Substitutions in a minibinder against an alphaproteobacterial plasmid stabilization protein

The binder covers a mostly helical surface of a plasmid stabilization protein from Alphaproteobacteria, where nonpolar side chains lie among charged ones. All structures and binding outcomes here come from computed predictions rather than measurements.

Target sequence: MTQKITRSPLAIEDMLDIAQYFGDQNSPQTGERFLDAVAKTERALLKMPKMGVRREYEAASLKAMRMMRVDDFKNYLVFYIPSATGIYTVRVLHGAQDIQALFG

Starting binder, 79 residues: MDPSEPRGFVKIASGSPDLRIDVLIVAIRRLRREGFPDVEVSREVAREFGRPEAAEELRKLLDSSDEELRSFLEEFLKA

Co-folded model of the target and the binder:
């Protein structure tokens, strides 16, 4: 089996911001559900790292980037890079954001 | 101090221990950036994990690197 899920600091902040947004707008339980959904999505990607849609960006370090929709939260996307040691979660973003401007 | 403190991201029910540790480290750094006193940050984190006795040791580690803090939290969750 592949090894581990690692996460950029920005990805973790993305997840906290979104969970807090749901906690403020709906309930703390919705925020918890979002984090559980992200973790579930990451575990699925660890099993099948190439399952996400490949997205090529100009930076060489980002050319292997893939994205996958968060289960049960259809407007949110996990951006990650698969590797021999597992997956690296780069960002977790709302699909309406200007993704190309963020990765540019 | 407990009744006035928000608990949204401290109470994180994840099925992945490594995600819980990642989220805790970022939450700690965020609270410190927002100006919360270290004694309050460490106490709330320790309490949410059912280990209030660890608060003082955690407080001493808040200036340490993310790697050192992670090592403490990993042992903390195993104990």
């Amino acid at each position: 089996m592949t090894q581990k899920i690692t996460r950029s600091p920005l990805a973790i902040e993305d997840m906290l911001d979104i969970a807090q947004y749901f906690g403020d707008q709906n309930s703390p339980q919705t925020g918890e559900r979002f984090l559980d959904a992200v973790a579930k999505t990451e575990r699925a990607l660890l099993k099948m790292p190439k399952m996400g849609v490949r997205r090529e960006y100009e930076a060489a370090s980002l050319k292997a980037m893939r994205m996958m929709r968060v289960d049960d939260f259809k407007n949110y996307l996990v951006f990650y890079i698969p590797s021999a040691t597992g997956i690296y979660t780069v960002r977790v973003l709302h699909g309406a954001q200007d993704i190309q401007a963020l990765f540019g | 101090m407990d009744p006035s403190e928000p608990r949204g991201f401290v109470k994180i029910a994840s099925g992945s221990p490594d995600l819980r540790i990642d989220v805790l480290i970022v939450a700690i750094r965020r609270l410190r950036r927002e100006g919360f006193p270290d004694v309050e940050v460490s106490r709330e984190v320790a309490r949410e994990f059912g280990r209030p006795e660890a608060a003082e040791e955690l407080r001493k580690l808040l200036d340490s690197s993310d790697e050192e803090l992670r090592s403490f939290l990993e042992e903390f969750l195993k104990a």

The helical part of the surface runs from target I12 to R43, and a strand contributes R7. The starting binder cannot be placed reliably on the target. It serves as the initial working design, the best so far, from which each mutant is made and against which it is compared.

1. D22R/R30K reverses one charge and exchanges one basic side chain for another in binder helix 2, where neither residue has assignable contacts. According to the model, the pair likely diminishes binding. The mutant also lacks a dependable pose, so no contact explains the decline.

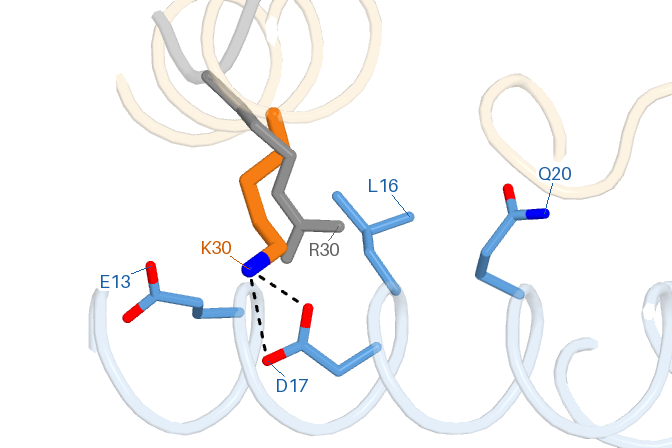
R30K near target E13, L16, D17 and Q20, with the old side chain gray, the new one orange and target residues blue. The close-ups each come from a single predicted structure, whose polar contacts are dashed; the discussion ignores those that don't recur across predictions.

2. F9A/A13T/L19K/A27Q alters helices 1 and 2, trimming an aromatic ring and adding polar groups at positions with no known partners. The set is a predicted loss for binding. Placement stays uncertain. Removing nonpolar surface may hurt, but no single substitution can be blamed.

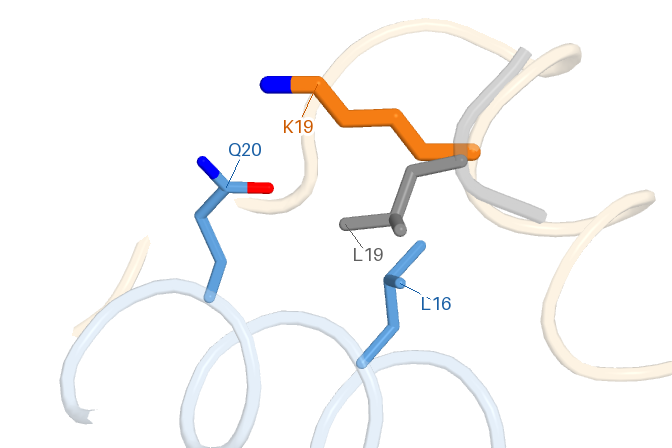
L19K near target L16 and Q20, with the old binder superimposed on the new pose.

3. K11N/I12V removes a charge and a methyl group from adjacent helix 1 residues, whose contacts are undefined. The computed verdict is inconsequential. The binder remains unplaced, and the pair is not kept.

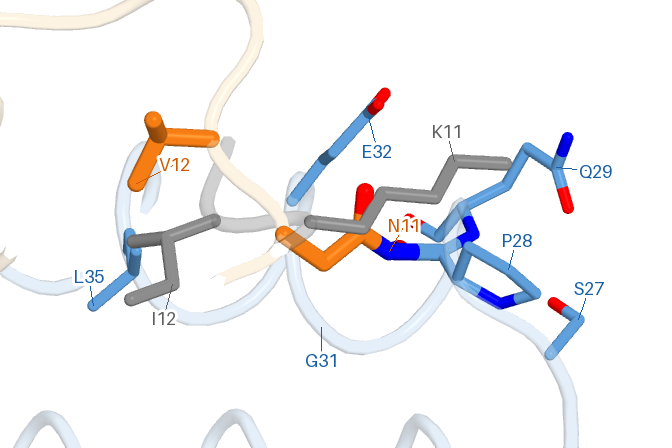
K11N/I12V near target P28, G31, E32 and L35, with the old binder overlaid on the new pose.

4. A13K/L19E/V26I/R30N introduces charges at binder positions 13 and 19, enlarges V26 and neutralizes R30, again without established contacts. The prediction is that binding likely weakens. No trustworthy pose emerges to show why, and the starting sequence stays in use.

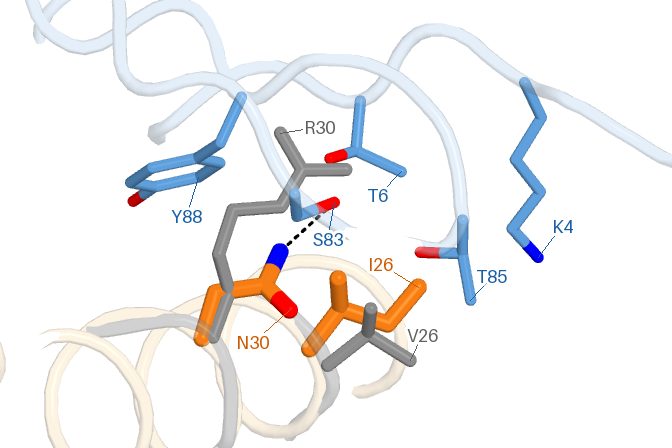
R30N and V26I near target K4, T6, S83, T85 and Y88, with the old binder fitted onto the new pose.

5. V23L lengthens a nonpolar side chain in helix 2 that has no defined partner. It amounts to a predicted gain for binding. The binder now adopts a credible pose, with its L23 against target L16 and L35. Leucine probably reaches a hydrophobic patch that valine cannot fill, and it is also better suited to a helix. The mutant becomes the working design.

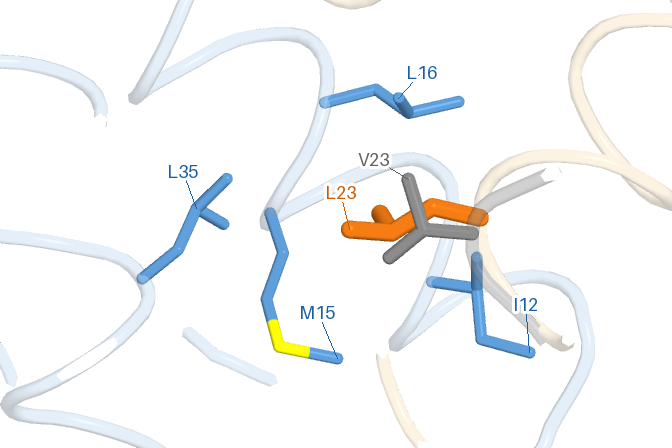
V23L beside target I12, M15, L16 and L35.

6. L19D/L23V changes two helix 2 leucines: L19 rests on target R7, M15 and A39, and L23 on target L16 and L35. The modelled effect is detrimental, and the pose becomes uncertain again. Restoring valine undoes the previous gain, which could suffice as an explanation. Aspartate may also pay a penalty for shedding water beside methionine and alanine.

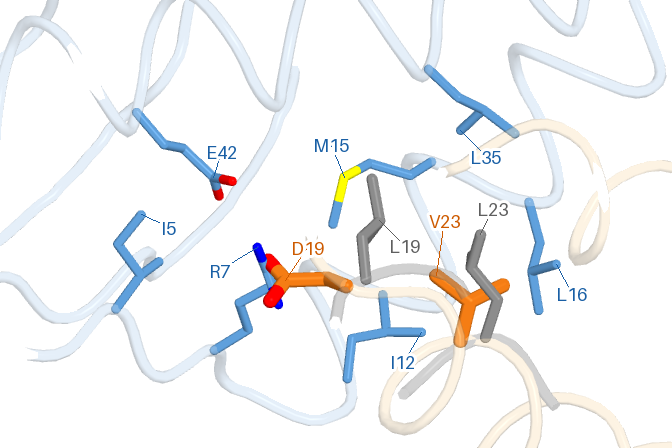
L19D/L23V among target R7, M15, L16 and L35, with the mutant superimposed on the earlier pose.

7. G15P/D22T/L23F replaces helix 1 residue G15, whose backbone hydrogen-bonds to target D36, and D22, which forms a salt bridge with target R7 and touches target I12. It also puts a ring in place of L23 at the hydrophobic patch. The model indicates that this likely diminishes binding greatly. No reliable pose survives. Proline lacks an amide hydrogen and can distort a helix, and phenylalanine may crowd the patch, but their effects are not separated.

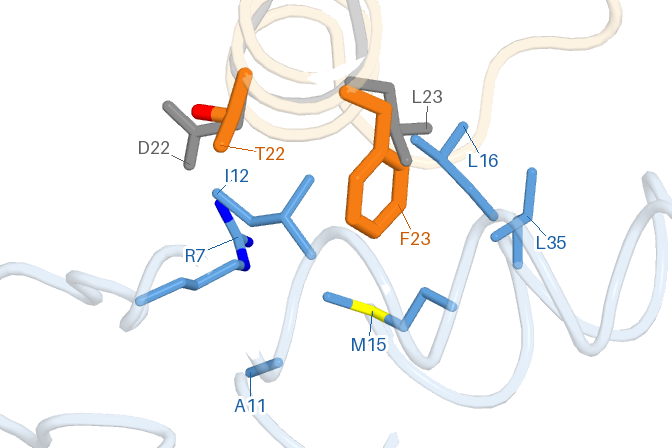
L23F and D22T near target R7, I12, L16 and L35, with the mutant overlaid on the earlier pose.

8. R7V/D18Q/V26I affects binder R7, which grazes target Q20, binder D18, which pairs with target R7, and binder V26, which lies against target I12, E13 and L16. Together they are a large predicted loss for binding. The binder can no longer be positioned with confidence. The missing charge at 18 and the added bulk at 26 are both plausible causes.

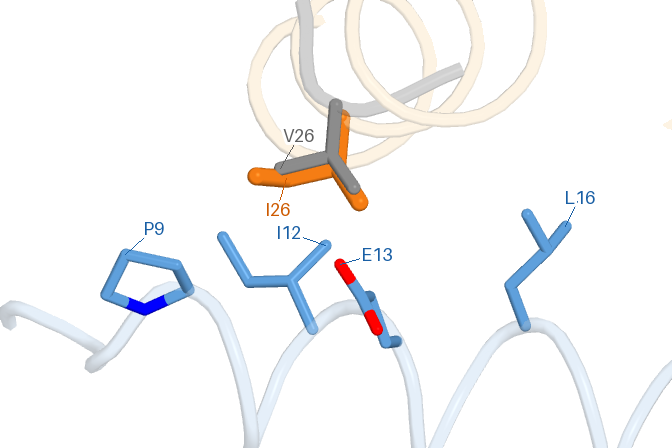
V26I beside target P9, I12, E13 and L16.

9. G15S/D18E adds a small side chain at G15, whose backbone bonds to target D36, and lengthens the acid paired with target R7. The computed verdict is strongly beneficial. S15 meets target E32, while E18 lies against target A39 and R43 and forms a salt bridge with R43. Binder P3 also gains a backbone hydrogen bond to target Q20 and contact with G23 and D24. Glutamate's longer reach may allow a better charge pairing, although serine could contribute. Both substitutions are carried forward.

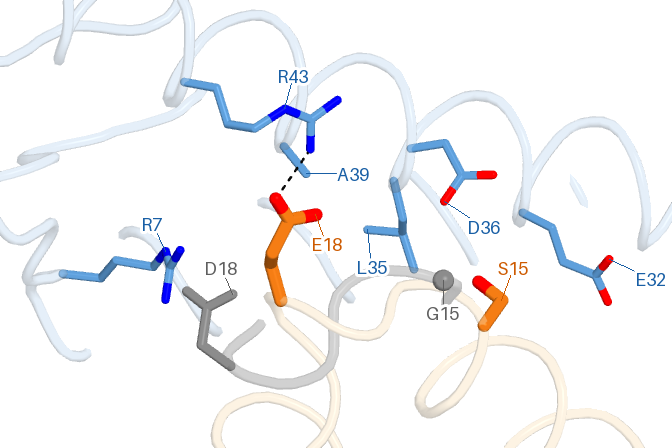
D18E and G15S near target R7, E32, D36, A39 and R43.

10. G8R/F9L/A79R changes helix 1 residue F9, which sits on target L16 and Q20, along with G8 and the terminal A79, neither of which touches the target consistently. By the model's account, the combination likely enhances binding. R8 forms a salt bridge with target D24, L9 keeps the same partners, and R79 remains uninvolved. Binder R30 gains a hydrogen bond to target Q20, while the P3 contacts disappear. Charge complementarity at D24 is a reasonable explanation, though it is not isolated. All three enter the working design.

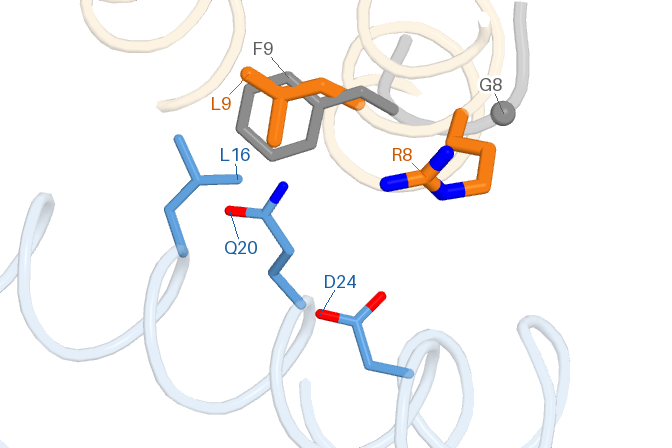
F9L and G8R beside target L16, Q20 and D24.

11. L19I moves the branch point of a side chain that now contacts target R7, M15, L35 and A39. The exchange is predicted to be neutral for binding. I19 trades target L35 for V38, and binder S16 settles against L35. The site seems to accept either shape of a nonpolar residue this size. Leucine is retained.

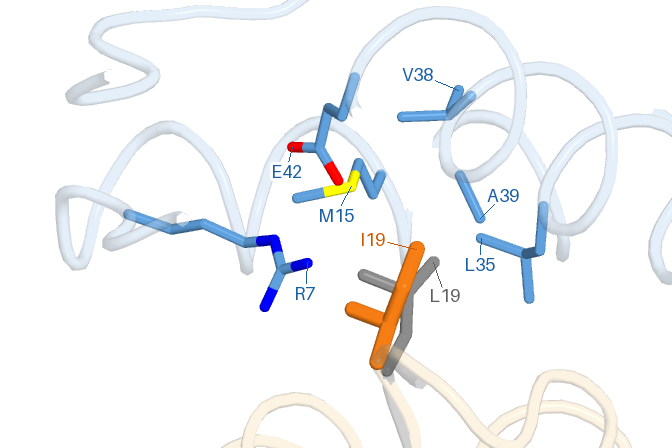
L19I among target R7, M15, L35, V38 and A39.

12. L23I/R30V alters L23, on target L16 and L35, and R30, which forms salt bridges with target E13 and D17, leans on L16 and hydrogen-bonds to Q20. The modelled effect is severely detrimental. I23 keeps its partners and adds target I12, but V30 makes no lasting contact, and binder V26 leaves target L16. Loss of the arginine network is the likelier cause, since valine has neither its charge nor its reach. A cost from isoleucine cannot be excluded.

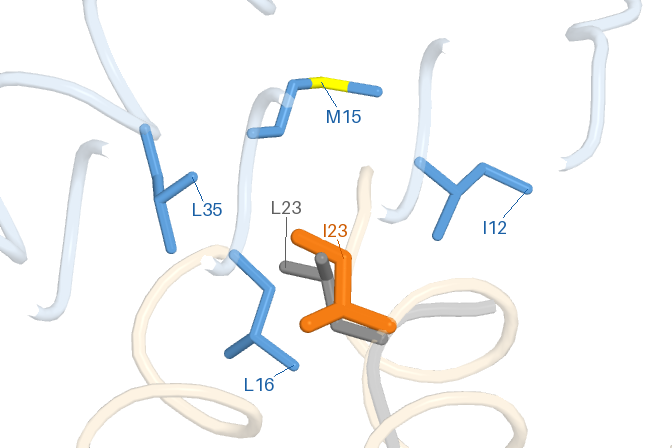
L23I beside target I12, M15, L16 and L35.

13. V10I/S16V/D22S/V26A involves V10, which has no persistent partner, and loop residue S16, which brushes target L35, D36 and A39. It also shrinks D22, in contact with target R7 and I12, and V26, on target I12, E13 and L16. The prediction is that binding likely improves. V16 rests on target L35 and D36, S22 keeps only target I12, A26 just skims its former partners, and I10 stays out of the interface. Binder E5 now hydrogen-bonds to target Q20, K11 pairs with target E32, and binder I12 reaches target P28, while E18 loses target A39. Valine may cover L35 better, and the smaller helix 2 residues may let the binder reseat. The four are adopted together, their individual shares unknown.

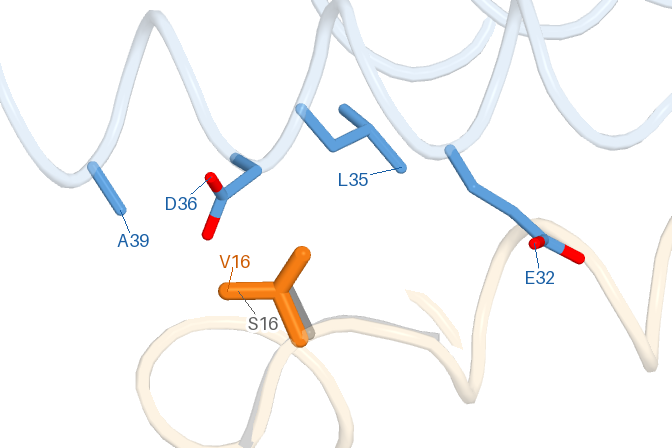
S16V near target E32, L35, D36 and A39.

14. L9K/L19V/L23Y replaces the leucines lying on target L16 and Q20 (L9), on R7, M15 and L35 (L19), and on I12, L16 and L35 (L23). The result is a heavy predicted loss for binding, with no dependable pose. A charge, a shorter side chain and a bulky phenol arriving together probably spoil the hydrophobic fit.

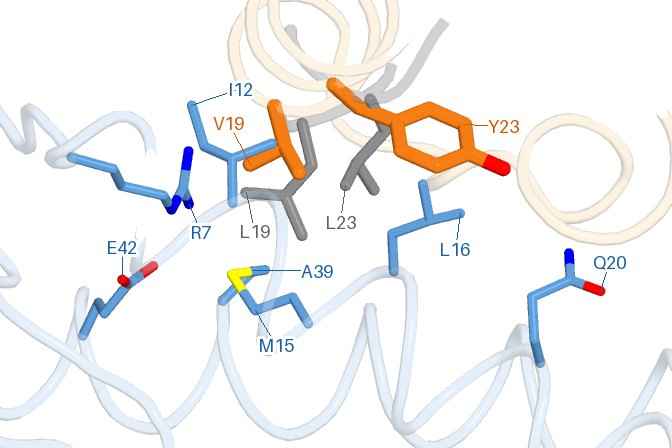
L19V/L23Y among target R7, I12, M15, L16 and A39.

15. A13K places a long cation in helix 1, where alanine makes only glancing contact with target L16. The computed verdict is unfavorable. K13 lies against target E32, S14 and the S15 backbone hydrogen-bond to target D36, and E18 gains a salt bridge with target R7. However, binder E5, K11 and I12 lose their links to target Q20, E32 and P28, respectively. Lysine appears to shift helix 1, giving up more than it gains. Alanine stays.

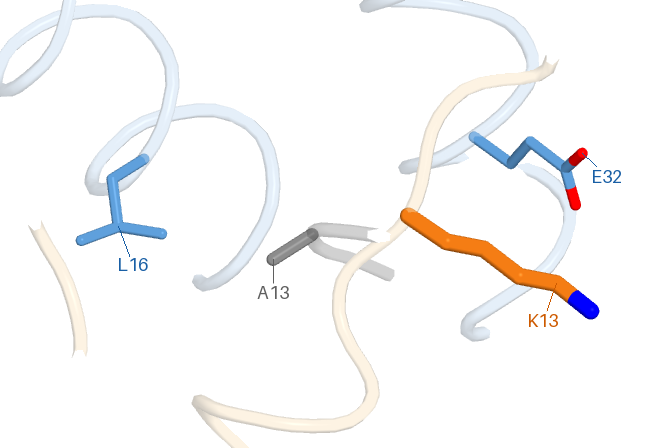
A13K beside target L16 and E32.

16. A13R/S15F/E18Q/S22F enlarges A13, S15 and S22, which lie by target L16, E32 and I12, respectively, and neutralizes E18, the partner of target R43. According to the model, this likely diminishes binding sharply. The pose becomes unreliable. Crowding would fit the behavior of A13K, but the lost salt bridge may matter as well.

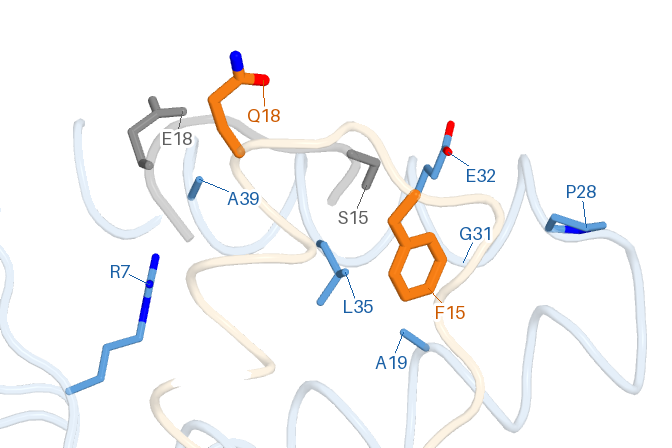
S15F and E18Q near target R7, E32, L35 and A39.

17. S15G removes the small side chain resting on target E32. It is predicted to make no real difference to binding. G15 retains only faint contact with E32, and binder R8 picks up target P28. Serine thus seems dispensable, which points to D18E as the main contributor in mutant 9, although the background has since changed. The working design keeps S15.

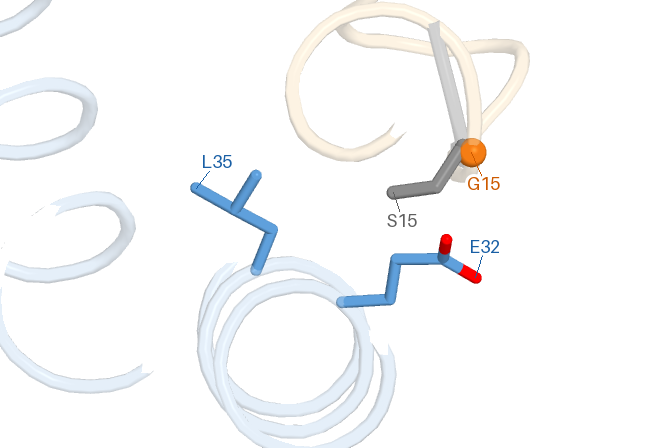
S15G beside target E32 and L35.

18. I12M/V16A/E18Q/R30F changes binder I12, on target A19, P28 and G31, and V16, on target L35 and D36. It also removes the charges of E18, paired with target R43, and R30, paired with target E13 and D17. The modelled effect is highly detrimental, and the binder cannot be placed reliably. Losing these salt bridges while altering the nonpolar fit probably explains the decline, though no substitution is tested alone.

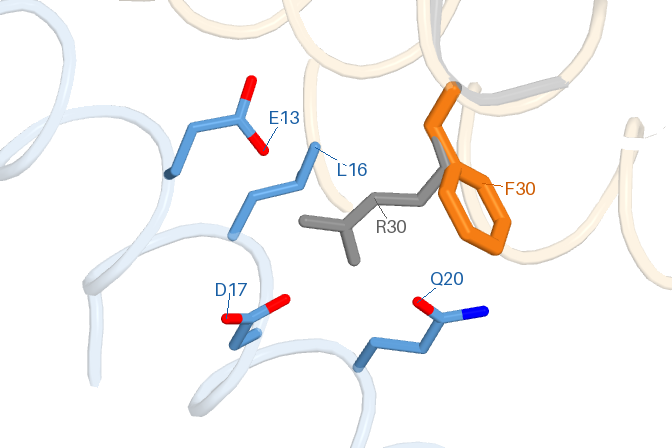
R30F near target E13, L16, D17 and Q20, with the mutant superimposed on the earlier pose.

The best design overall is mutant 13, which carries G8R/F9L/V10I/G15S/S16V/D18E/D22S/V23L/V26A/A79R. Its interface is modelled with confidence, and its predicted binding is far better than that of the starting binder.

Final binder: MDPSEPRRLIKIASSVPELRISLLIAAIRRLRREGFPDVEVSREVAREFGRPEAAEELRKLLDSSDEELRSFLEEFLKR

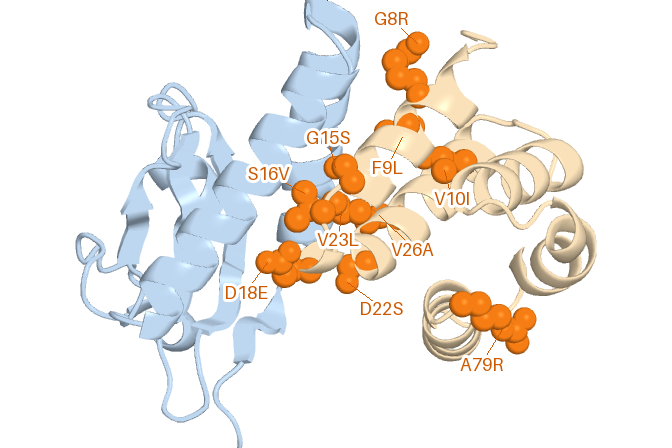
The whole final complex, with the target pale blue, the binder pale orange and side chains that differ from the start as orange spheres.

For this target, the predictions favor aliphatic side chains over the patch formed by target I12, M15, L16 and L35. Leucine at binder position 23 has the clearest support, and position 19 accepts leucine or isoleucine. Binder L9, I12, V16 and A27 extend the nonpolar contact.

Around this patch, the predictions favor long, complementary charges: binder R30 toward target E13 and D17, E18 toward R43, R8 toward D24, and K11 toward E32. Binder E5 and R30 also hydrogen-bond to target Q20. Small residues suit positions 13, 15, 22 and 26, and the salt bridge from position 22 to target R7 appears expendable.

The models disfavor lysine at position 13. They also argue against aromatic rings at 23, charges at 19, and neutralizing 18 or 30, although these cautions rest on mutants with several substitutions.